# Nanobody variants against Mediator subunit 31

The target was Mediator of RNA polymerase II transcription subunit 31, from Archosauria.

Target sequence: METDDTGNRLRFQLELEFVQCLANPNYLNFLAQRGYFKDKAFVNYLKYLLYWKEPEYAKYLKYPQCLHMLELLQYEHFRKELVNAQCAKFIDEQQILHWQHYSRKRMRLQQALAEQQQQNNTSVK

Starting nanobody (numbered sequentially, like the target): QVQLVESGGGLVQAGGSLRLSCAASGYTSSIFAMGWFRQAPGKEREGVAAMLAFVDFTLYADSVKGRFTISRDKGKNTVYLQMDSLKPEDTATYYCAARLLIGGKPEPIHWGQGTQVTVSS

Predicted structure:
Amino acid sequence: METDDTGNRLRFQLELEFVQCLANPNYLNFLAQRGYFKDKAFVNYLKYLLYWKEPEYAKYLKYPQCLHMLELLQYEHFRKELVNAQCAKFIDEQQILHWQHYSRKRMRLQQALAEQQQQNNTSVK
Amino acid sequence: QVQLVESGGGLVQAGGSLRLSCAASGYTSSIFAMGWFRQAPGKEREGVAAMLAFVDFTLYADSVKGRFTISRDKGKNTVYLQMDSLKPEDTATYYCAARLLIGGKPEPIHWGQGTQVTVSS
């Protein structure tokens, strides 16, 4: 039972901002070079943030690819590879391709929904 | 159990500064976030500033941005609240708070006992 609405709101905003920063491969490289991924408590915190995958939290994300990065961060060899700047460049290229694909999928879904709505309107008649 | 001990409160004139300290002991490796909250008489407790324990990432209430700075001493498990340009409306009991993950699950917020800050006009 939690009656601390103010505390939960501040925590939610802090976590929301932080989890979305994980979508930035350069930020991941920065964290790796500073040694943050060697801190077991920080790694455990990253595991805790996986709750943002739940639909009721994921809907607030501007950069949902942060969830994919968060899943990869659960693997030690991925965390180790992030110190290499070439890994950040590779992730950038994959994210660009993912966004292009995702945008096209969203467009096709929206178009399909619009066609379904149009067919529903004609069937009413 | 984590224990939070605040210090640094007191009486100060408007425009002055105070620095609050919160020393954490116990399961400090399980603390993932620390923050400062305040409660004035007759008002609800409100968040003032918070930071992640293991990375330099902070958040502030709008009413204190630019005047208050949260920071930590990595070597001592201590978090600070530097309060500059204090106003009478900053008068409140200030509480240190911490969130822990134990067994991968968050626990309820742990609170300190509070320290009084009074800003006279």

All structures and binding outcomes were computational estimates, and none was measured.

## 1. Binder positions 54 and 57

Together, the CDR2 mutations p.Phe54Val and p.Phe57Asn were predicted to impair binding. Originally, Phe54 lay against target Ala41 and Phe42, and Phe57 against target Leu14, Glu17, Phe18 and Cys21. The variant could not be placed reliably, but removing both rings plausibly cost nonpolar contact. The starting design remained the incumbent, the best so far.

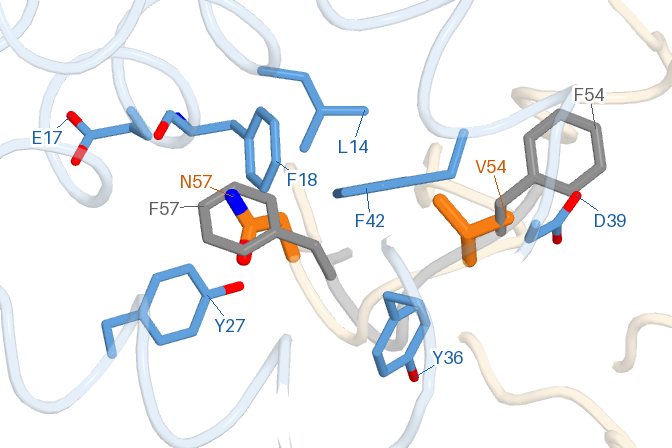
p.Phe57Asn and p.Phe54Val near target Leu14, Phe18 and Phe42, with old side chains gray, new ones orange and target residues blue. Only one of the repeated predictions is pictured each time, with dashes for its possible hydrogen bonds; the text follows the consensus of the predictions, so the two can differ.

## 2. Binder positions 32, 57 and 58

With p.Phe32Leu, p.Phe57Tyr and p.Thr58Gly, predicted affinity fell. Phe32 in CDR1 had rested on target Tyr45 and Tyr48, while Thr58 only grazed target Leu14. No dependable pose emerged, so the lost ring at 32, added hydroxyl at 57 and more flexible backbone at 58 all remained possible causes.

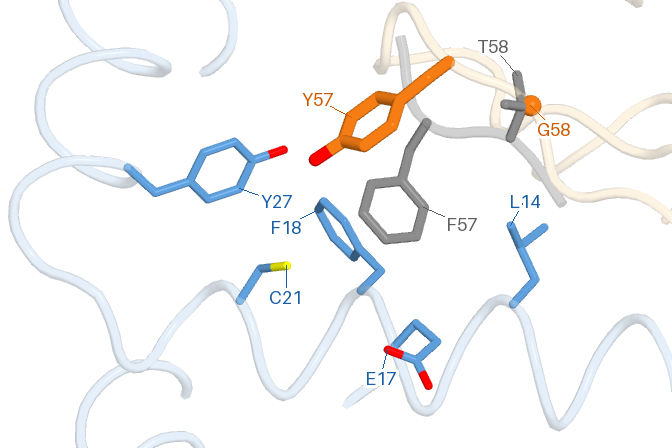
p.Phe57Tyr and p.Thr58Gly, overlaid on the incumbent's pose, near target Leu14, Glu17 and Phe18.

## 3. Binder positions 54 and 55

The pair p.Phe54Ser and p.Val55Thr was disfavored by the calculation. Val55 had sat among the rings of target Phe18, Tyr36 and Phe42, the last shared with binder Phe54. The new arrangement was uncertain, although small hydroxyl-bearing residues would probably suit this aromatic patch poorly, since burying them requires stripping away water.

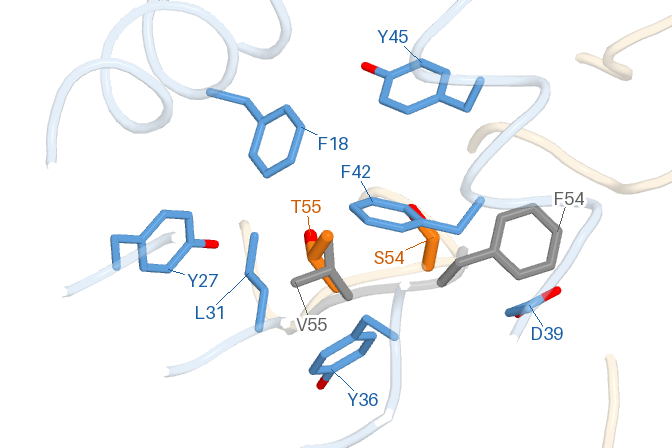
p.Phe54Ser and p.Val55Thr, overlaid on the incumbent's pose, near target Phe18, Tyr36 and Phe42.

## 4. Binder position 51

On its own, p.Met51Trp was expected to hurt binding. Met51 in CDR2 had only brushed target Leu14, so its contacts did not explain the result. The variant lacked a trustworthy pose; the bulky indole may have disturbed the loop's support.

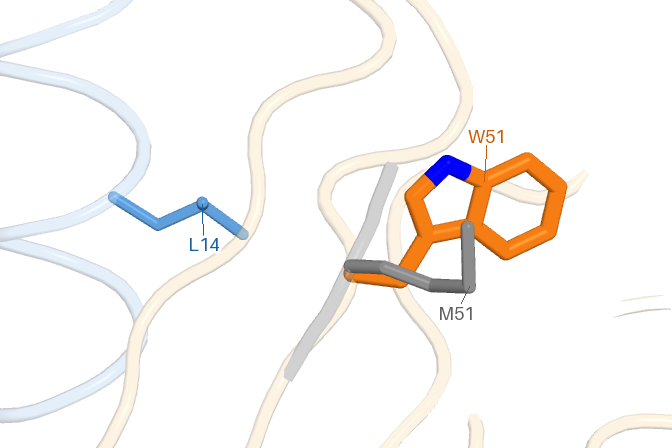
p.Met51Trp, overlaid on the incumbent's pose, beside target Leu14.

## 5. Binder position 57

The single mutation p.Phe57Lys was predicted to be deleterious. Lysine could in principle have paired with target Glu17, but no convincing complex was obtained. The phenylalanine ring probably mattered more, covering target Leu14, Phe18 and Cys21 as a flexible, charged chain could not.

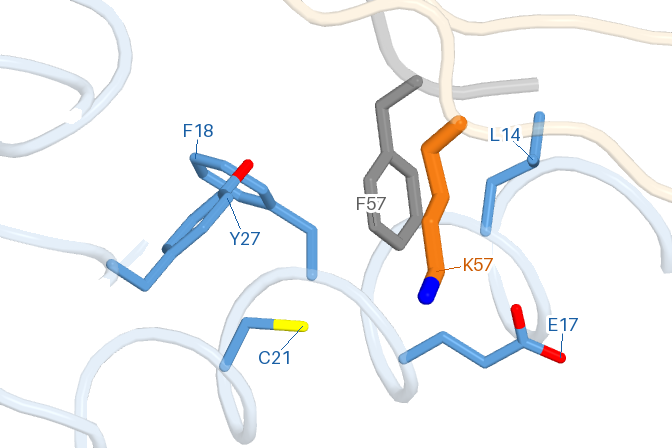
p.Phe57Lys near target Leu14, Glu17, Phe18 and Cys21.

## 6. Binder position 58

Predicted affinity rose with p.Thr58Met, and this variant became the incumbent. Like threonine, methionine made only glancing contact with target Leu14, leaving the gain without a direct explanation. An indirect effect on CDR2 conformation was possible.

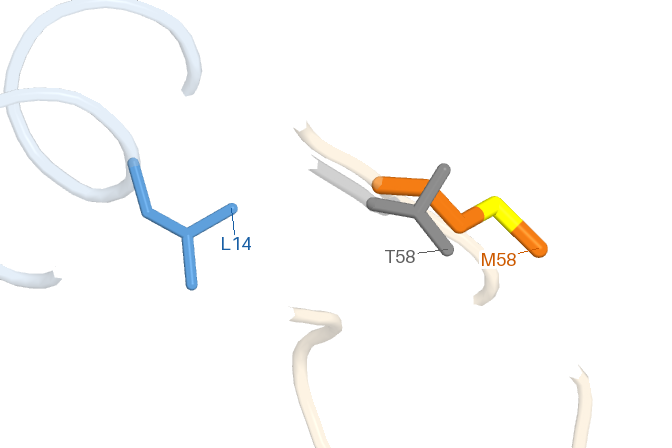
p.Thr58Met beside target Leu14.

## 7. Binder positions 32 and 99

Combining p.Phe32Trp with p.Arg99Met was predicted to be roughly neutral, and the incumbent stood. Arg99 in CDR3 had hydrogen-bonded to target Asn8 but lay close to the like-charged target Arg11. Methionine gave up both the bond and the charge, resting against target Leu10 and Arg11. Trp32 kept target Tyr45 and exchanged Tyr48 for Asn44, while binder Phe54 and Pro106 lost target Tyr45 and Tyr48, respectively. Relief of repulsion may have offset these losses.

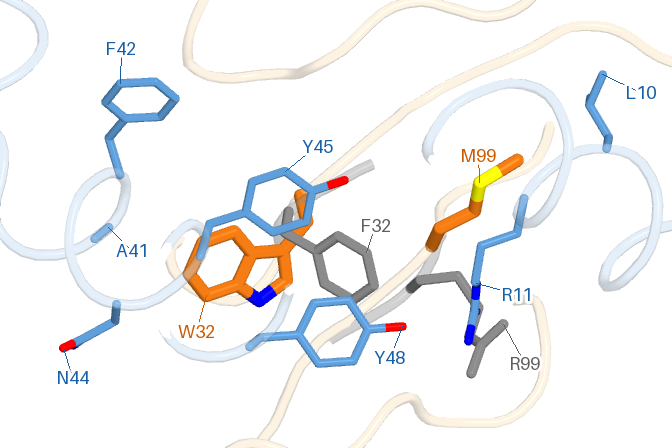
p.Phe32Trp and p.Arg99Met near target Leu10, Arg11, Asn44, Tyr45 and Tyr48.

## 8. Binder positions 57 and 59

Predicted affinity fell sharply with p.Phe57Tyr and p.Leu59Phe. Leu59 had lain along the target helix at Leu10, Gln13 and Leu14, sharing Leu14 with binder Phe57. Enlarging both neighbors may have crowded this surface, although no reliable pose was available to show it.

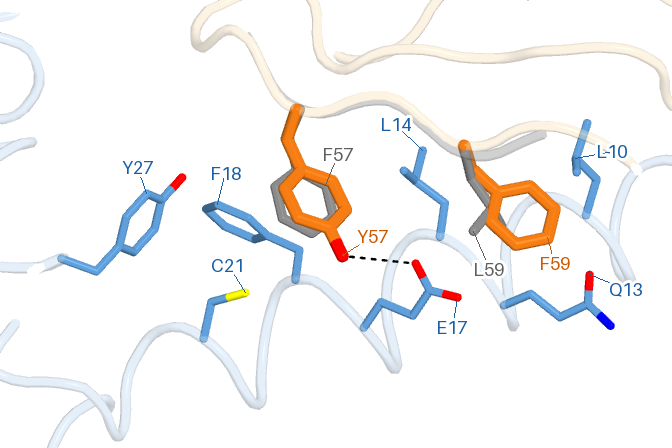
p.Phe57Tyr and p.Leu59Phe near target Leu10, Gln13, Leu14 and Phe18.

## 9. Binder positions 51, 52 and 54

The calculation strongly disfavored p.Met51Glu with p.Leu52Phe and p.Phe54Leu. Leu52 had fitted among target Leu14, Phe18 and Tyr45, and Phe54 had covered target Ala41, Phe42 and Tyr45. With the binding geometry unresolved, the new charge at 51, extra bulk at 52 and missing ring at 54 could not be weighed separately.

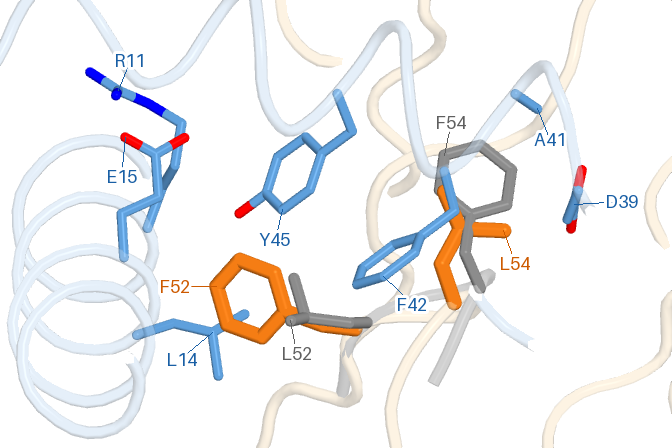
p.Phe54Leu and p.Leu52Phe, overlaid on the incumbent's pose, near target Leu14, Phe42 and Tyr45.

## 10. Binder position 54

Alone, p.Phe54Leu was predicted to impair binding severely, so it could have accounted for the preceding result. Again, no credible pose was found. Hydrophobicity was apparently insufficient against target Ala41, Phe42 and Tyr45, perhaps because branched leucine lacked the reach and flat face of phenylalanine.

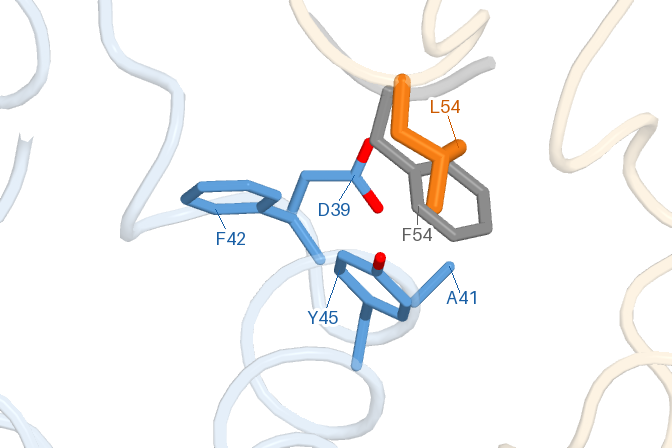
p.Phe54Leu near target Ala41, Phe42 and Tyr45.

## 11. Binder positions 99 and 108

The CDR3 mutations p.Arg99Gln and p.Pro108Tyr were predicted to be beneficial, and both were carried forward. Gln99 lost arginine's hydrogen bond to target Asn8 but stayed against target Arg11 without a repelling charge. Neither residue at 108 contacted the target consistently, while binder Asp56 gained a backbone hydrogen bond to target Tyr36. Charge relief was a plausible explanation, though neither mutation was tested alone.

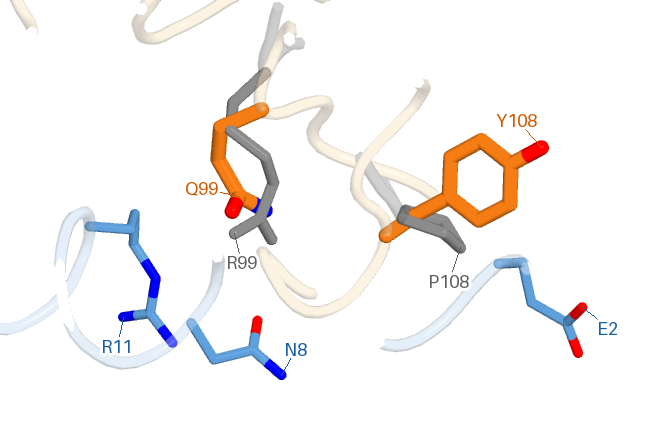
p.Arg99Gln and p.Pro108Tyr with target Glu2, Asn8 and Arg11.

## 12. Binder positions 54 and 59

Predicted affinity was essentially unchanged by p.Phe54Arg and p.Leu59Gly, which were not adopted. Arg54 retained target Ala41 and Tyr45 but lost Phe42. Its long chain and planar guanidinium group may have imitated the ring better than leucine had. Gly59 gave up leucine's packing on target Gln13 and Leu14, suggesting that this contact was dispensable, unless the mutations compensated for each other.

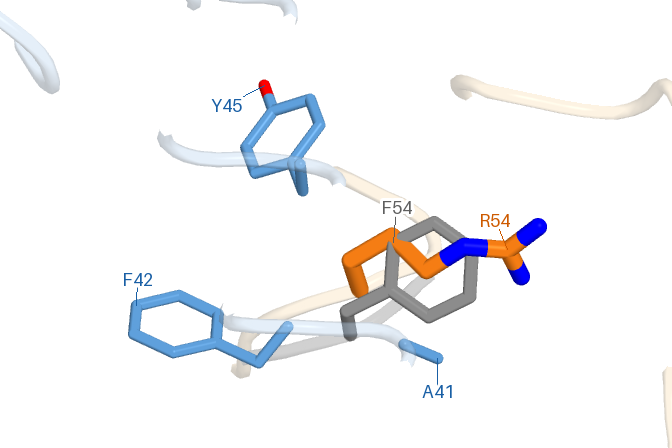
p.Phe54Arg near target Ala41, Phe42 and Tyr45.

## 13. Binder positions 54, 56 and 99

A variant bearing p.Phe54Gln, p.Asp56Trp and p.Gln99Asp was expected to hurt binding badly. Gln54 merely skimmed the patch that phenylalanine had covered, and Trp56 preserved the backbone hydrogen bond to target Tyr36. Asp99 added a salt bridge to target Arg11, which did not rescue the combination. Weaker packing at 54 was a likely contributor, given the result for leucine.

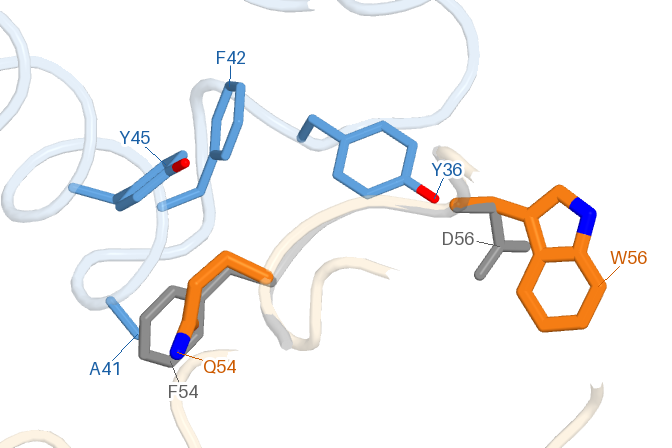
p.Phe54Gln and p.Asp56Trp near target Tyr36, Ala41, Phe42 and Tyr45.

## 14. Binder positions 33, 100 and 109

Together, p.Ala33Leu, p.Leu100Met and p.Ile109Ser were predicted to improve binding, giving a new incumbent. In CDR1, Ala33 had scarcely reached target Leu14, whereas Leu33 packed against target Arg11. In CDR3, Ser109 traded isoleucine's contact with target Gly7 for side-chain and backbone hydrogen bonding to target Asp4; position 100 remained without stable contact.

Binder Phe32 also gained contact with target Arg11, Gln99 hydrogen-bonded to it, and Leu101 gained target Tyr45, although Asp56 lost its bond to target Tyr36. Closer enclosure of Arg11, with nonpolar groups and a polar partner, may have contributed.

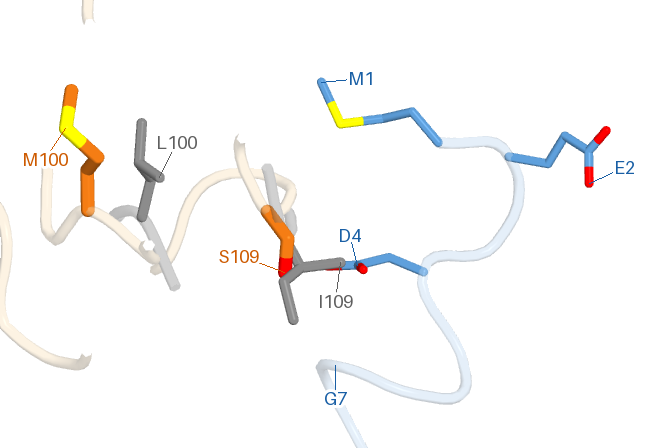
p.Ile109Ser and p.Leu100Met with target Met1, Glu2, Asp4 and Gly7.

## 15. Binder positions 55 and 101

Introducing p.Val55Ile and p.Leu101Trp produced a large fall in predicted affinity. Ile55 kept valine's contacts and added target Leu31. In CDR3, however, Trp101 met only target Asn44, where leucine had lain against Tyr45 and Tyr48. Binder Gln99 and Ser109 also lost hydrogen bonds to target Arg11 and Asp4, respectively, suggesting that the indole displaced the loop.

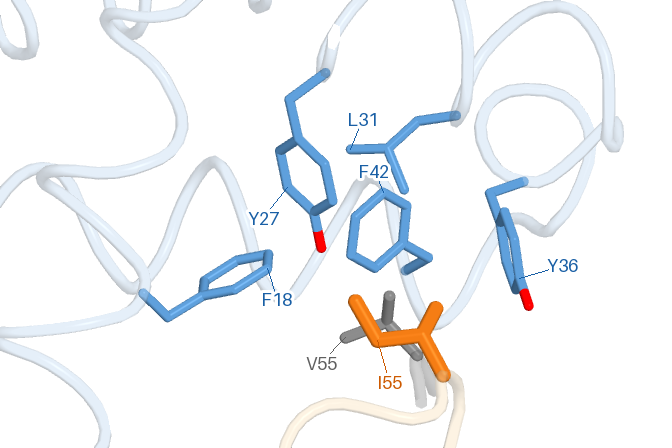
p.Val55Ile among target Phe18, Leu31, Tyr36 and Phe42.

## 16. Binder positions 33, 56 and 101

The set p.Leu33Pro, p.Asp56Asn and p.Leu101Asn was predicted to be highly deleterious. Pro33 still met target Arg11, but neither asparagine held a contact, leaving target Tyr45 and Tyr48 without Leu101. The pose shifted: binder Phe32 lost target Arg11 and Tyr45, and framework Phe37 lost target Thr6. New hydrogen bonds, from binder Gln99 to target Tyr48 and from the Pro106 backbone to target Arg11, apparently could not replace the lost packing.

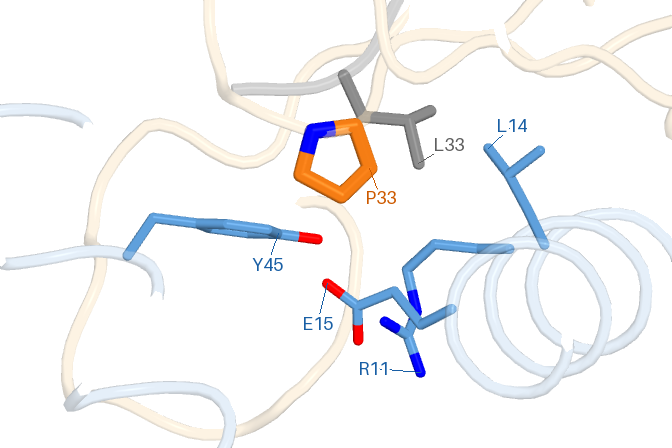
p.Leu33Pro near target Arg11, Leu14, Glu15 and Tyr45.

## 17. Binder positions 32, 57 and 59

With p.Phe32Trp, p.Phe57Met and p.Leu59Met, the variant was disfavored by the calculation. Trp32 exchanged target Arg11 for Tyr48, Met57 lost target Leu14, and Met59 spread onto target Leu10 and Glu17. The nanobody also moved, separating its Phe37 from target Thr6 and Leu10, and its Leu52 from target Tyr45. Flexible methionines may have held the helix less precisely than the original residues.

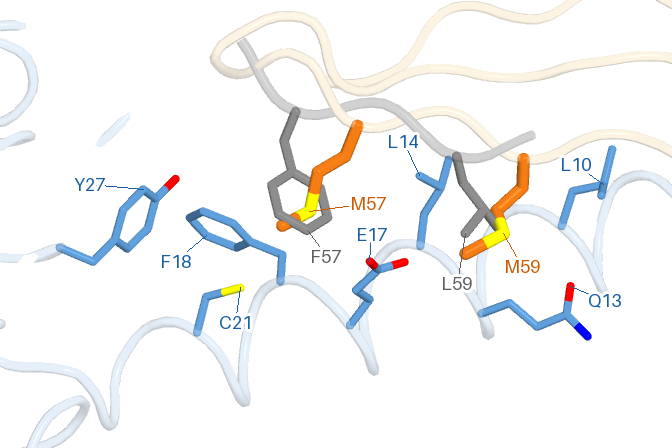
p.Phe57Met and p.Leu59Met near target Leu10, Leu14, Glu17 and Phe18.

## 18. Binder positions 53, 56 and 105

The mutations p.Ala53Leu, p.Asp56Gly and p.Lys105Arg were jointly expected to help binding, and all were retained. None of the new residues contacted the target consistently, and only Asp56 had previously grazed it, at Tyr36. Elsewhere, binder Val55 gained target Leu31 and Gln99 hydrogen-bonded to target Asn8, while Leu101 lost target Tyr48. The benefit was presumably indirect, perhaps because glycine allowed CDR2 to settle differently.

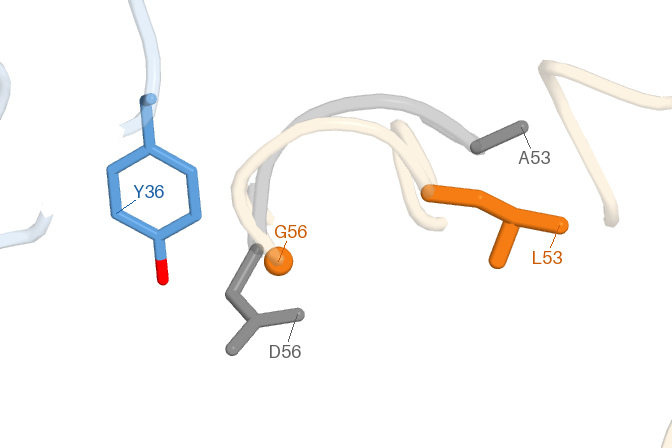
p.Asp56Gly and p.Ala53Leu with target Tyr36.

## The best design and the target's preferences

Variant 18 was the best overall, with a confidently modelled interface and far stronger predicted binding than the start. It accumulated p.Ala33Leu, p.Ala53Leu, p.Asp56Gly, p.Thr58Met, p.Arg99Gln, p.Leu100Met, p.Lys105Arg, p.Pro108Tyr and p.Ile109Ser.

Final sequence: QVQLVESGGGLVQAGGSLRLSCAASGYTSSIFLMGWFRQAPGKEREGVAAMLLFVGFMLYADSVKGRFTISRDKGKNTVYLQMDSLKPEDTATYYCAAQMLIGGRPEYSHWGQGTQVTVSS

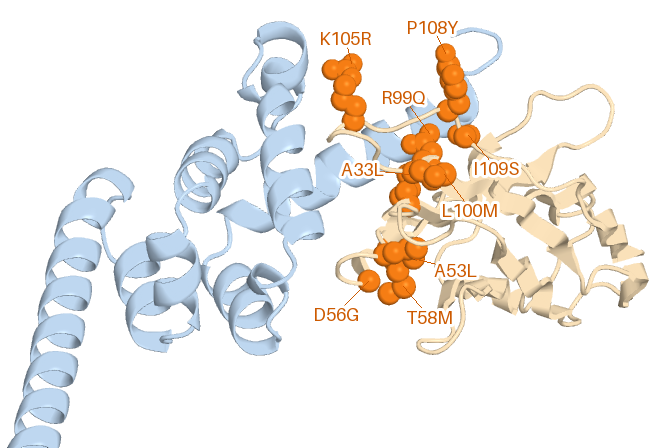
The whole final complex, with the target pale blue, the binder pale orange and side chains differing from the start as orange spheres.

The predictions favored a nonpolar CDR2 face against the target's helices: binder Leu52 and Val55 around target Phe18, Phe57 across target Leu14 to Cys21, and Phe54 on target Ala41, Phe42 and Tyr45. No variant replacing Phe57 matched its incumbent. At 54, only arginine appeared tolerated, and only alongside Gly59. Binder Phe37 and Ala50, never varied, extended this face to target Leu10.

Around target Arg11, the favored arrangement combined nonpolar binder Phe32, Leu33 and Pro106 with neutral, polar Gln99, which hydrogen-bonded to target Asn8 and Arg11. A medium-sized hydrophobic residue, Leu101, appeared to suit target Tyr45. These preferences came from combined mutations and were correspondingly less certain.

The calculations argued against lysine at 57, shorter side chains at 54, tryptophan at 51 and, more tentatively, bulky or polar replacements at 101. An added salt bridge or hydrogen bond did not ensure a predicted gain when packing was lost. The favored variants instead preserved the central hydrophobic residues and adjusted the positions around them.